# Shaping a minibinder against TusB

A glutamate sits in the middle of a largely oily helical surface on TusB, a sulfurtransferase complex subunit from Pseudomonadota. Its charged side chain has leucine and methionine for neighbors, and the 89-residue helical minibinder followed here was modelled lying across them all. Every structure and every effect on binding described below was predicted by computer, not measured.

Target sequence: MKIVINIHADTFLLCHEALSMAFALAAFDHQIQLTIGDGMLNLLLDEPMGKLAHMLASLDMYDMPPAWLALADFDRFKAWQANLSADFDWCAQVSLQPTTAPHFDTTFDL

Starting binder sequence: SKQEIKDTLKSLIDQATPVITYARAKTKSKAKKALRTEISNNLINFAKEVYEQFFGDPADTRELTPDEEKELTFFNKRLKQFIEVLKQN

A model of the two together, with the target as the first chain:
């Protein structure tokens, strides 16, 4: 089943739960696409070596594609990234949301 | 109420163990079984950490703030949804 999981949560606790659920569903052979909202992005930028960042760095271990950011958030992420002196592993696990959405069988809004 | 949230979370953690055990027993691939075990344990261990953080000290009679109550209610609702999805595998 092809599932999109939109993470709207803005607290560490709920974002952690949402990622854990996404990884579990992917491990049980669902095709999982994540989107990351403003709240979760703020948490990642505030603690780029924190627990959420380490979890997000693991997307490819579960055969998940990079998580999507909407255009405004992607621009904000790129601006933040341009000021770094070092790379973080999780930065390779986010990408710009495509303008034409593929088909999903189910949507979870978390 | 704080007690209702506490009891619900405890119940969900207790329900998750046999559901995960059953789903793992059905898994034939050694690599998939290891991965499913790891991620299921990570989720359950996180739920236990949340329980300990808010409810682990029986002498702590502090009420939950409105934000904490809302957050933990959502946490429980999502954990319940996860368990139900896993039961259908």

The glutamate was the target's Glu17. The binder's second and third helices ran past it, from target Leu13 and Leu14 at one end of the site to Phe28 and Asp29 at the other. Each mutant changed the binder and was compared with its parent, the best design so far, called the incumbent.

## 1. Leucine 43 to histidine

Leu43, in the binder's second helix, rested against target Ser20. With histidine there, predicted affinity was essentially unchanged, and the starting design remained the incumbent. His43 hydrogen-bonded to target Glu17 and touched Ser20 and Met21, while the backbone of binder Leu79 lost its bond to Glu17. One polar contact may simply have replaced another.

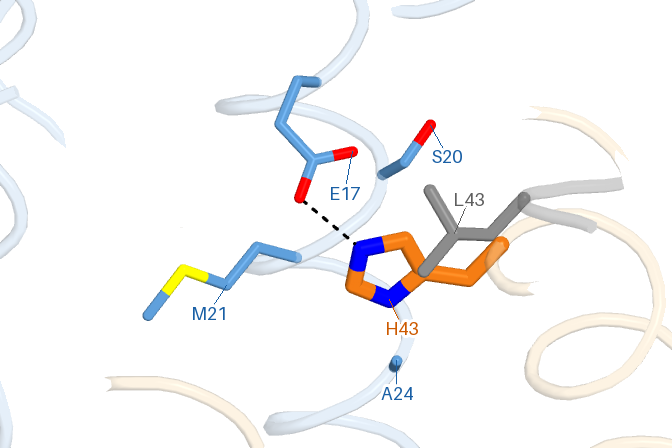
Leucine 43 to histidine, with the old side chain in gray, the new one in orange, and target Glu17, Ser20, Met21 and Ala24 in blue. Each close-up shows one of several predicted models, with close polar atoms joined by dashes; the text counts only contacts that most of the models share.

## 2. Glutamate 71 to tryptophan and phenylalanine 75 to aspartate

In the binder's third helix, Glu71 hydrogen-bonded to target Thr11 and lay against Leu13 and Leu14, while Phe75 covered target Leu13 and Glu17. The mutant came out behind in the prediction and was dropped. Trp71 kept the leucine contacts but lost the hydrogen bond, Asp75 sat close to target Glu17, and the binder shifted. Repulsion between the two carboxylates was a plausible cause, although neither change was tested alone.

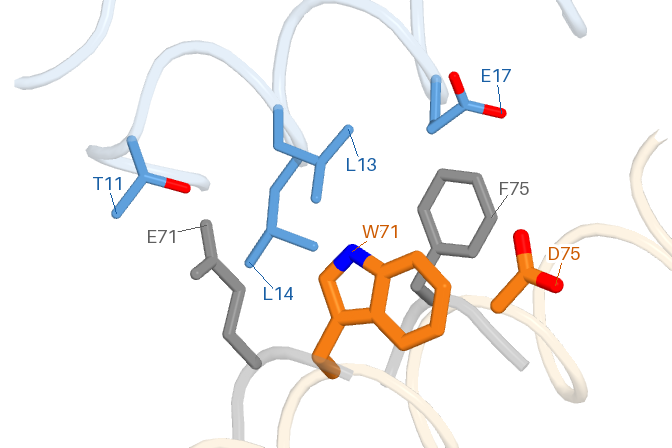
Glutamate 71 to tryptophan and phenylalanine 75 to aspartate, beside target Thr11, Leu13, Leu14 and Glu17.

## 3. Valine 50 to methionine

Val50, in the second helix, touched target Leu13. Methionine made a far poorer predicted binder, so valine stayed. The mutant could not be placed reliably on the target, leaving no contacts to interpret. Perhaps the longer side chain did not fit where compact valine had.

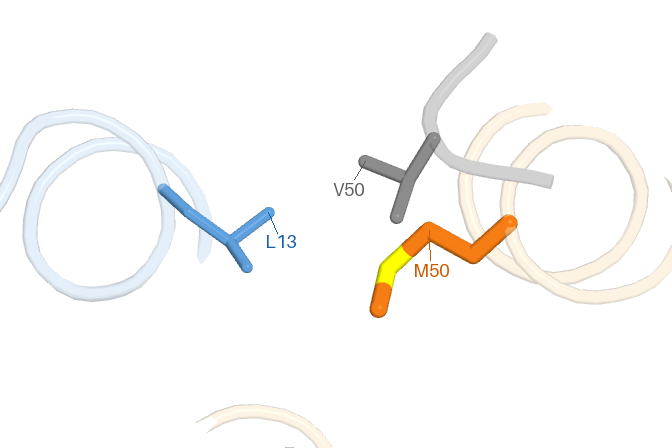
Valine 50 to methionine, with target Leu13.

## 4. Phenylalanine 75 to glutamine

The binder ring covering target Leu13 and Glu17 was exchanged for a neutral amide. By the score, this mutant was level with the incumbent, which stayed. Gln75 only grazed Glu17, and contacts shifted elsewhere, including a new salt bridge from binder Lys70 to target Asp10. The ring thus seemed dispensable, suggesting that its loss alone did not explain mutant 2.

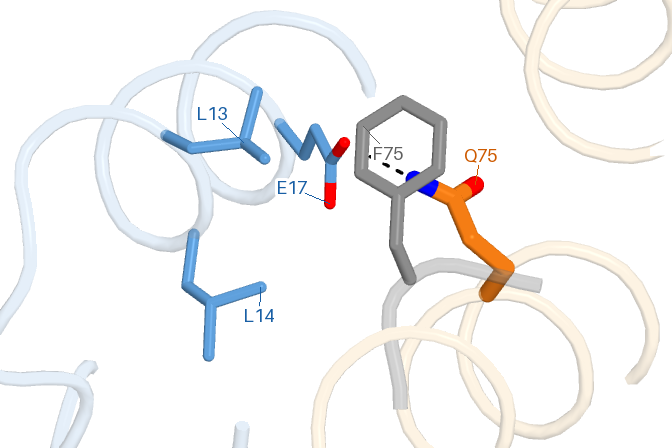
Phenylalanine 75 to glutamine, near target Leu13, Leu14 and Glu17.

## 5. Phenylalanine 46 to tyrosine and valine 50 to methionine

Binder Phe46 lay against target Phe12, Leu13 and His16, and Val50, a turn along the same binder helix, shared Leu13. The pair of changes left predicted affinity much lower and was discarded. Again no trustworthy arrangement of the complex emerged. Methionine had done this by itself, so little could be learned about the tyrosine.

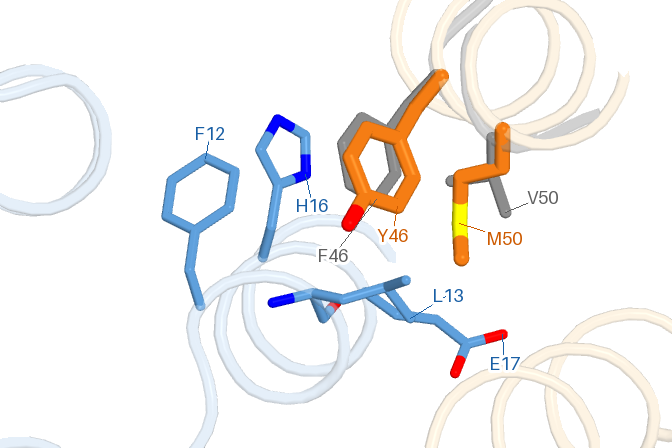
Phenylalanine 46 to tyrosine and valine 50 to methionine, laid onto the earlier design's pose, with target Phe12, Leu13, His16 and Glu17.

## 6. Phenylalanine 74 to tyrosine

Phe74, in the third helix, leaned on target Leu14. Adding a hydroxyl made no appreciable difference to the prediction, and the incumbent stood. Tyr74 held the same contact, presumably through the ring the two residues share.

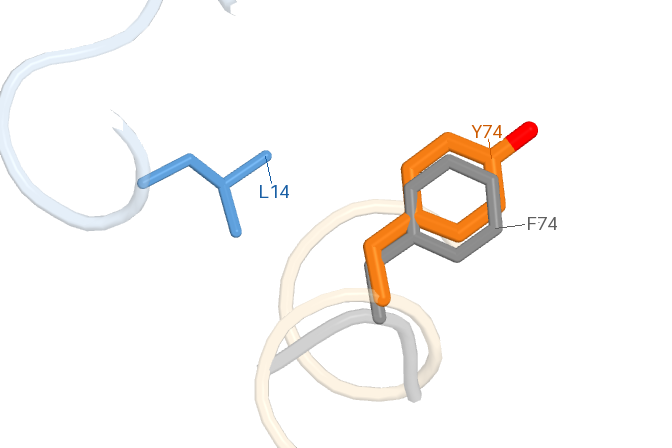
Phenylalanine 74 to tyrosine, next to target Leu14.

## 7. Arginine 78 to glutamine and leucine 79 to arginine

In the third helix, Arg78 stretched over target Leu14, Glu17 and Leu110, and the backbone of binder Leu79 hydrogen-bonded to Glu17. By the model, the mutant was about as likely to bind as the incumbent, and it was not kept. Gln78 touched target Glu17, Met21 and Leu110, while Arg79 formed a salt bridge with Glu17. Pairing that central charge brought no net gain in this combination.

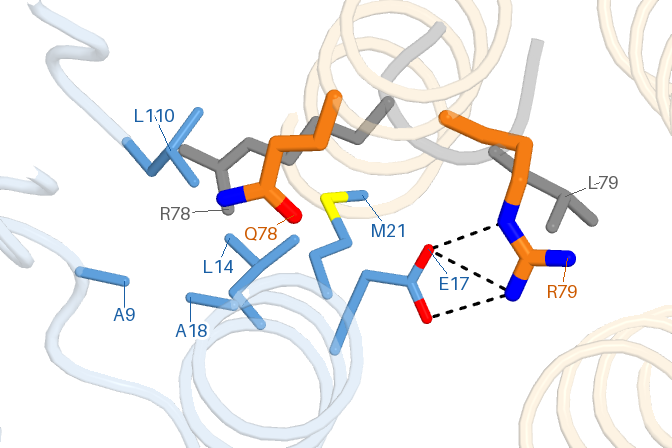
Arginine 78 to glutamine and leucine 79 to arginine, among target Leu14, Glu17, Met21 and Leu110.

## 8. Phenylalanine 54 to leucine

Phe54, late in the second helix, only brushed target Leu13. The leucine mutant was inferior by the score and was set aside. Leu54 had no lasting contact with the target. So small a loss hardly explained the result; the ring may also have supported the binder's own fold.

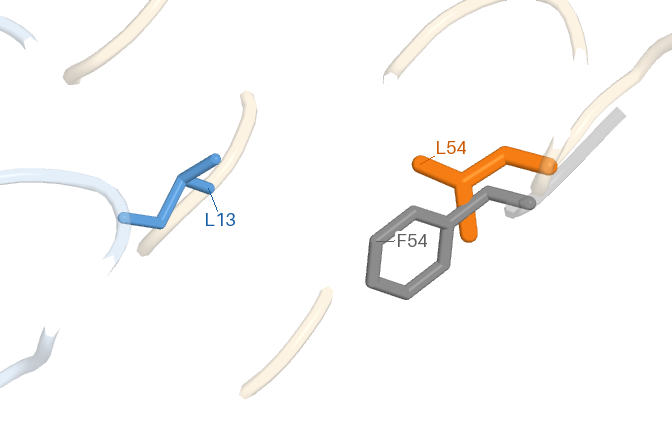
Phenylalanine 54 to leucine, with target Leu13.

## 9. Arginine 36 to phenylalanine

Arg36, in the second helix, lay on target Ala27 and Phe28, hydrogen-bonded to the Ala27 backbone and formed a salt bridge with Asp29. Predicted affinity held steady with phenylalanine, and arginine was retained. Phe36 gave up the polar interactions but covered target Ala24, Ala27 and Phe28, so nonpolar packing may have made up the difference.

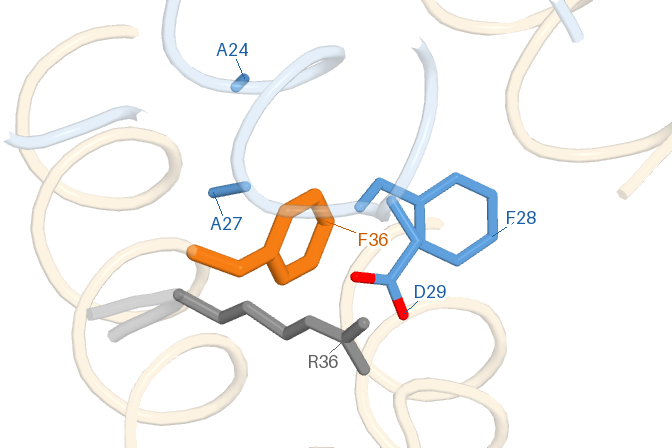
Arginine 36 to phenylalanine, beside target Ala24, Ala27, Phe28 and Asp29.

## 10. Arginine 78 to asparagine

The long binder arginine spanning target Leu14, Glu17 and Leu110 was replaced by a short amide. This mutant came out far ahead in the prediction and became the incumbent.

Asn78 hydrogen-bonded to target Glu17 and touched Met21 and Leu110. Nonpolar contacts also spread: binder Leu43 reached target Met21, binder Phe82 reached target Leu25, and binder Val85 reached target Phe108. Removing the bulky arginine may have let the helices settle more snugly. Glutamine had brought no such gain in mutant 7, but it is longer than asparagine and came with a second change.

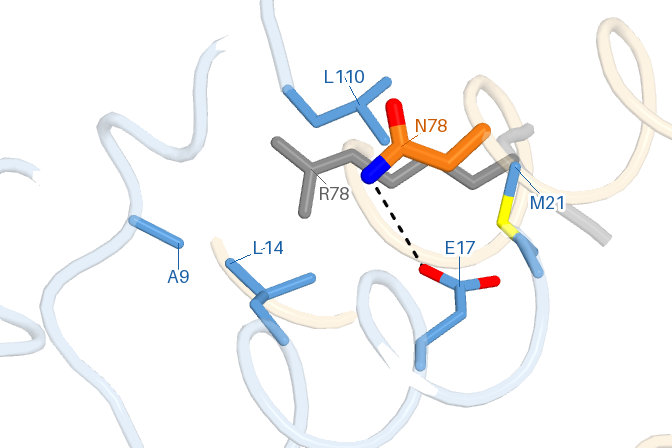
Arginine 78 to asparagine, among target Leu14, Glu17, Met21 and Leu110.

## 11. Leucine 79 to histidine

In the new incumbent, Leu79 made only glancing contact with target Glu17. Histidine left the design much less likely to bind, by the model, and was rejected. His79 made a backbone hydrogen bond to Glu17, while binder Leu43 lost target Met21. These differences did not readily account for so large a fall. Since arginine had been tolerated here in mutant 7, on a different background, the rigid ring was a likelier problem than polarity alone.

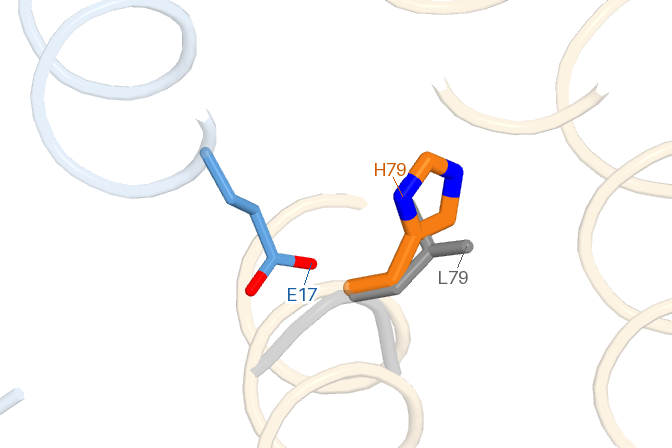
Leucine 79 to histidine, near target Glu17.

## 12. Isoleucine 39 to valine

Ile39, in the second helix, sat against target Phe23, Ala24 and Tyr62. Trimming it to valine produced a tie by the score, leaving the incumbent in place. Val39 reached the same residues, which suggested that this patch did not need isoleucine's extra carbon.

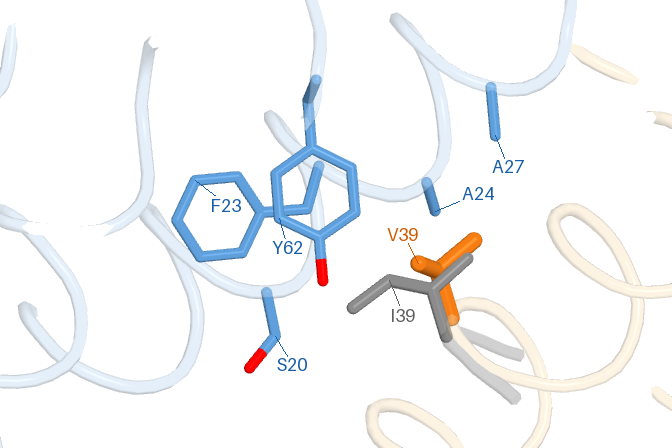
Isoleucine 39 to valine, facing target Phe23, Ala24 and Tyr62.

## 13. Isoleucine 39 to alanine and leucine 86 to isoleucine

Binder Ile39 faced the patch just described, and Leu86, near the end of the third helix, touched target Phe28. Together the changes gave a better predicted binder, and both were carried forward.

Ala39 still met target Phe23, Ala24 and Tyr62, while Ile86 touched target Leu25 as well as Phe28. Binder Asn89 gained a hydrogen bond to the Phe28 backbone. A smaller residue on one helix and different branching on the other may have improved the fit, but their shares could not be separated.

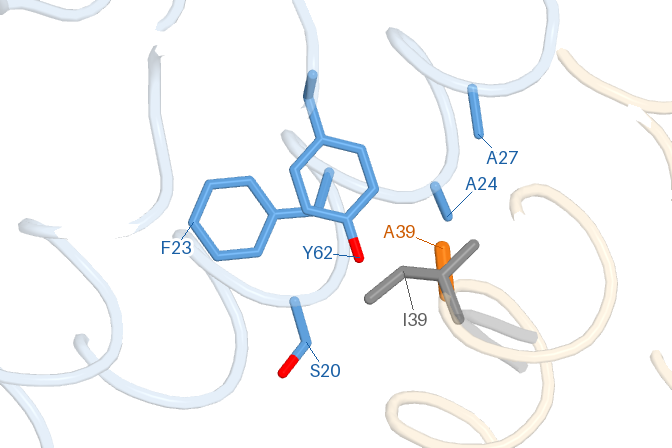
Isoleucine 39 to alanine, facing target Phe23, Ala24 and Tyr62.

## 14. Glutamate 4 to lysine and asparagine 89 to glutamine

Glu4, in the binder's first helix, had no persistent target contact, whereas the terminal Asn89 hydrogen-bonded to target His30 and the backbone of Phe28. The prediction scarcely moved, and neither change was adopted. Lys4 likewise found no steady partner, and Gln89 kept only the bond to His30. The backbone bond therefore seemed to matter little.

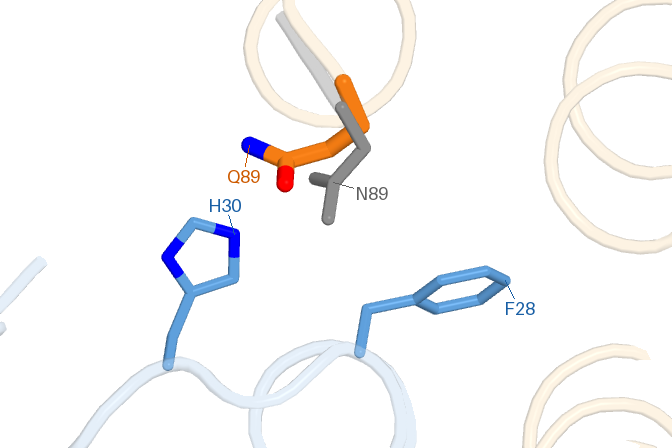
Asparagine 89 to glutamine, with target Phe28 and His30.

## 15. Arginine 24 to isoleucine and asparagine 78 to alanine

Binder Arg24, in the first helix, skimmed target Phe28, and Asn78 bonded to target Glu17 while touching Met21 and Leu110. The mutant came out neither ahead nor behind in the prediction, so the incumbent continued. Ile24 settled on Phe28, and Ala78 touched target Glu17, Met21 and Leu110 without a hydrogen bond. This suggested that small size mattered more than the bond at position 78, though the isoleucine could have masked a loss.

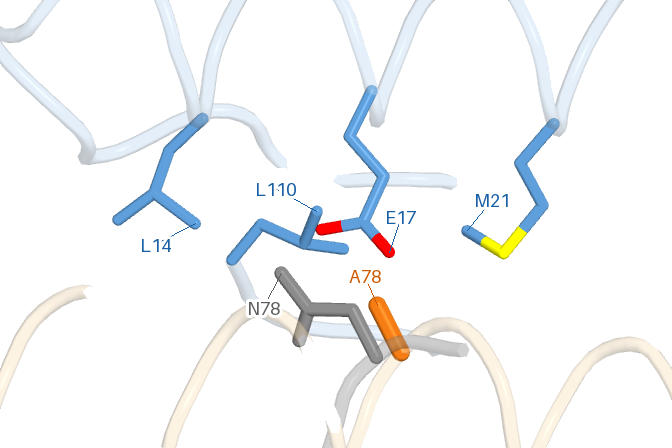
Asparagine 78 to alanine, among target Leu14, Glu17, Met21 and Leu110.

## 16. Alanine 23 to leucine and valine 85 to threonine

Binder Ala23, in the first helix, touched target Phe28, and Val85, in the third, lay among target Met1, Leu25, His30 and Phe108. Predicted affinity was higher, and the mutant became the incumbent.

Leu23 stayed on Phe28, Thr85 kept target Leu25 and Phe108, and binder Gln81 gained contact with Phe108. Leucine may have offered the Phe28 ring more nonpolar surface, while threonine preserved valine's branched shape. Neither could be credited alone.

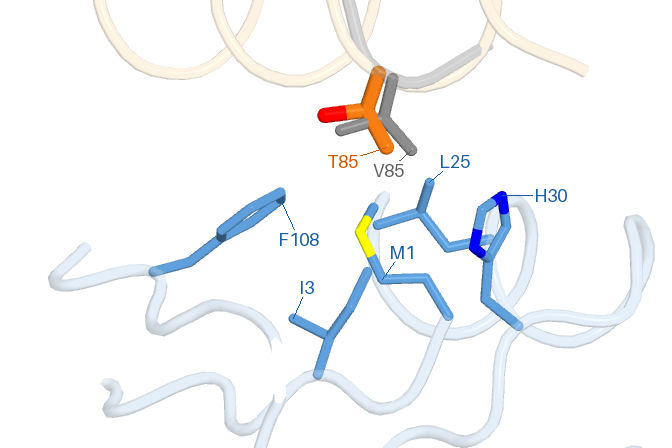
Valine 85 to threonine, surrounded by target Met1, Ile3, Leu25, His30 and Phe108.

## The resulting design

Mutant 16 was the best overall, far superior to the start by the score and with a confidently predicted interface. It carried Leu23, Ala39, Asn78, Thr85 and Ile86.

Final binder sequence: SKQEIKDTLKSLIDQATPVITYLRAKTKSKAKKALRTEASNNLINFAKEVYEQFFGDPADTRELTPDEEKELTFFNKNLKQFIETIKQN

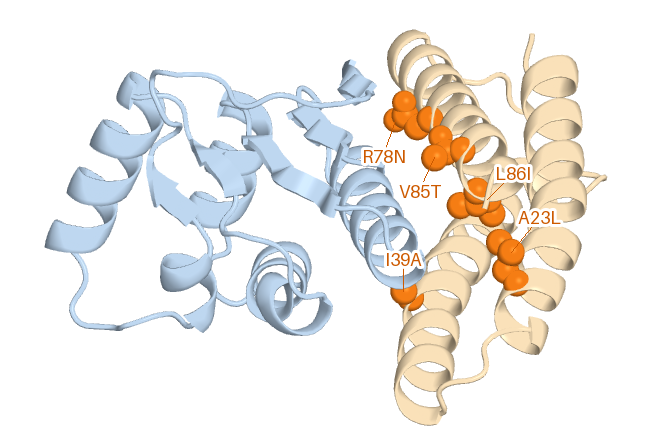
The whole final complex, with the target in pale blue, the binder in pale orange and the side chains that differ from the start as orange spheres.

## What TusB wanted from a binder

The predictions favored a broad, mostly nonpolar face on the binder's second and third helices. Binder Phe46, Val50, Phe54, Phe74 and Phe75 covered the region of target Leu13 and Leu14, while binder Leu43 and Phe82 met target Met21. At the edges, binder Glu71 bonded to target Thr11, and binder Lys32 and Arg36 paired with target Asp29. There was some latitude, since His43, Tyr74, Gln75 and Phe36 were each tolerated.

The clearest gain came from a short side chain at binder position 78, facing target Glu17, with asparagine the best supported. Alanine at 39 with isoleucine at 86 was also favored, as was leucine at 23 with threonine at 85, each only as a pair.

The predictions argued against methionine at binder position 50, histidine at 79, leucine at 54, and tryptophan at 71 combined with aspartate at 75. A new hydrogen bond or salt bridge to target Glu17 did not ensure a gain. What the predictions seemed to favor was room for that glutamate and close packing on the nonpolar surface around it.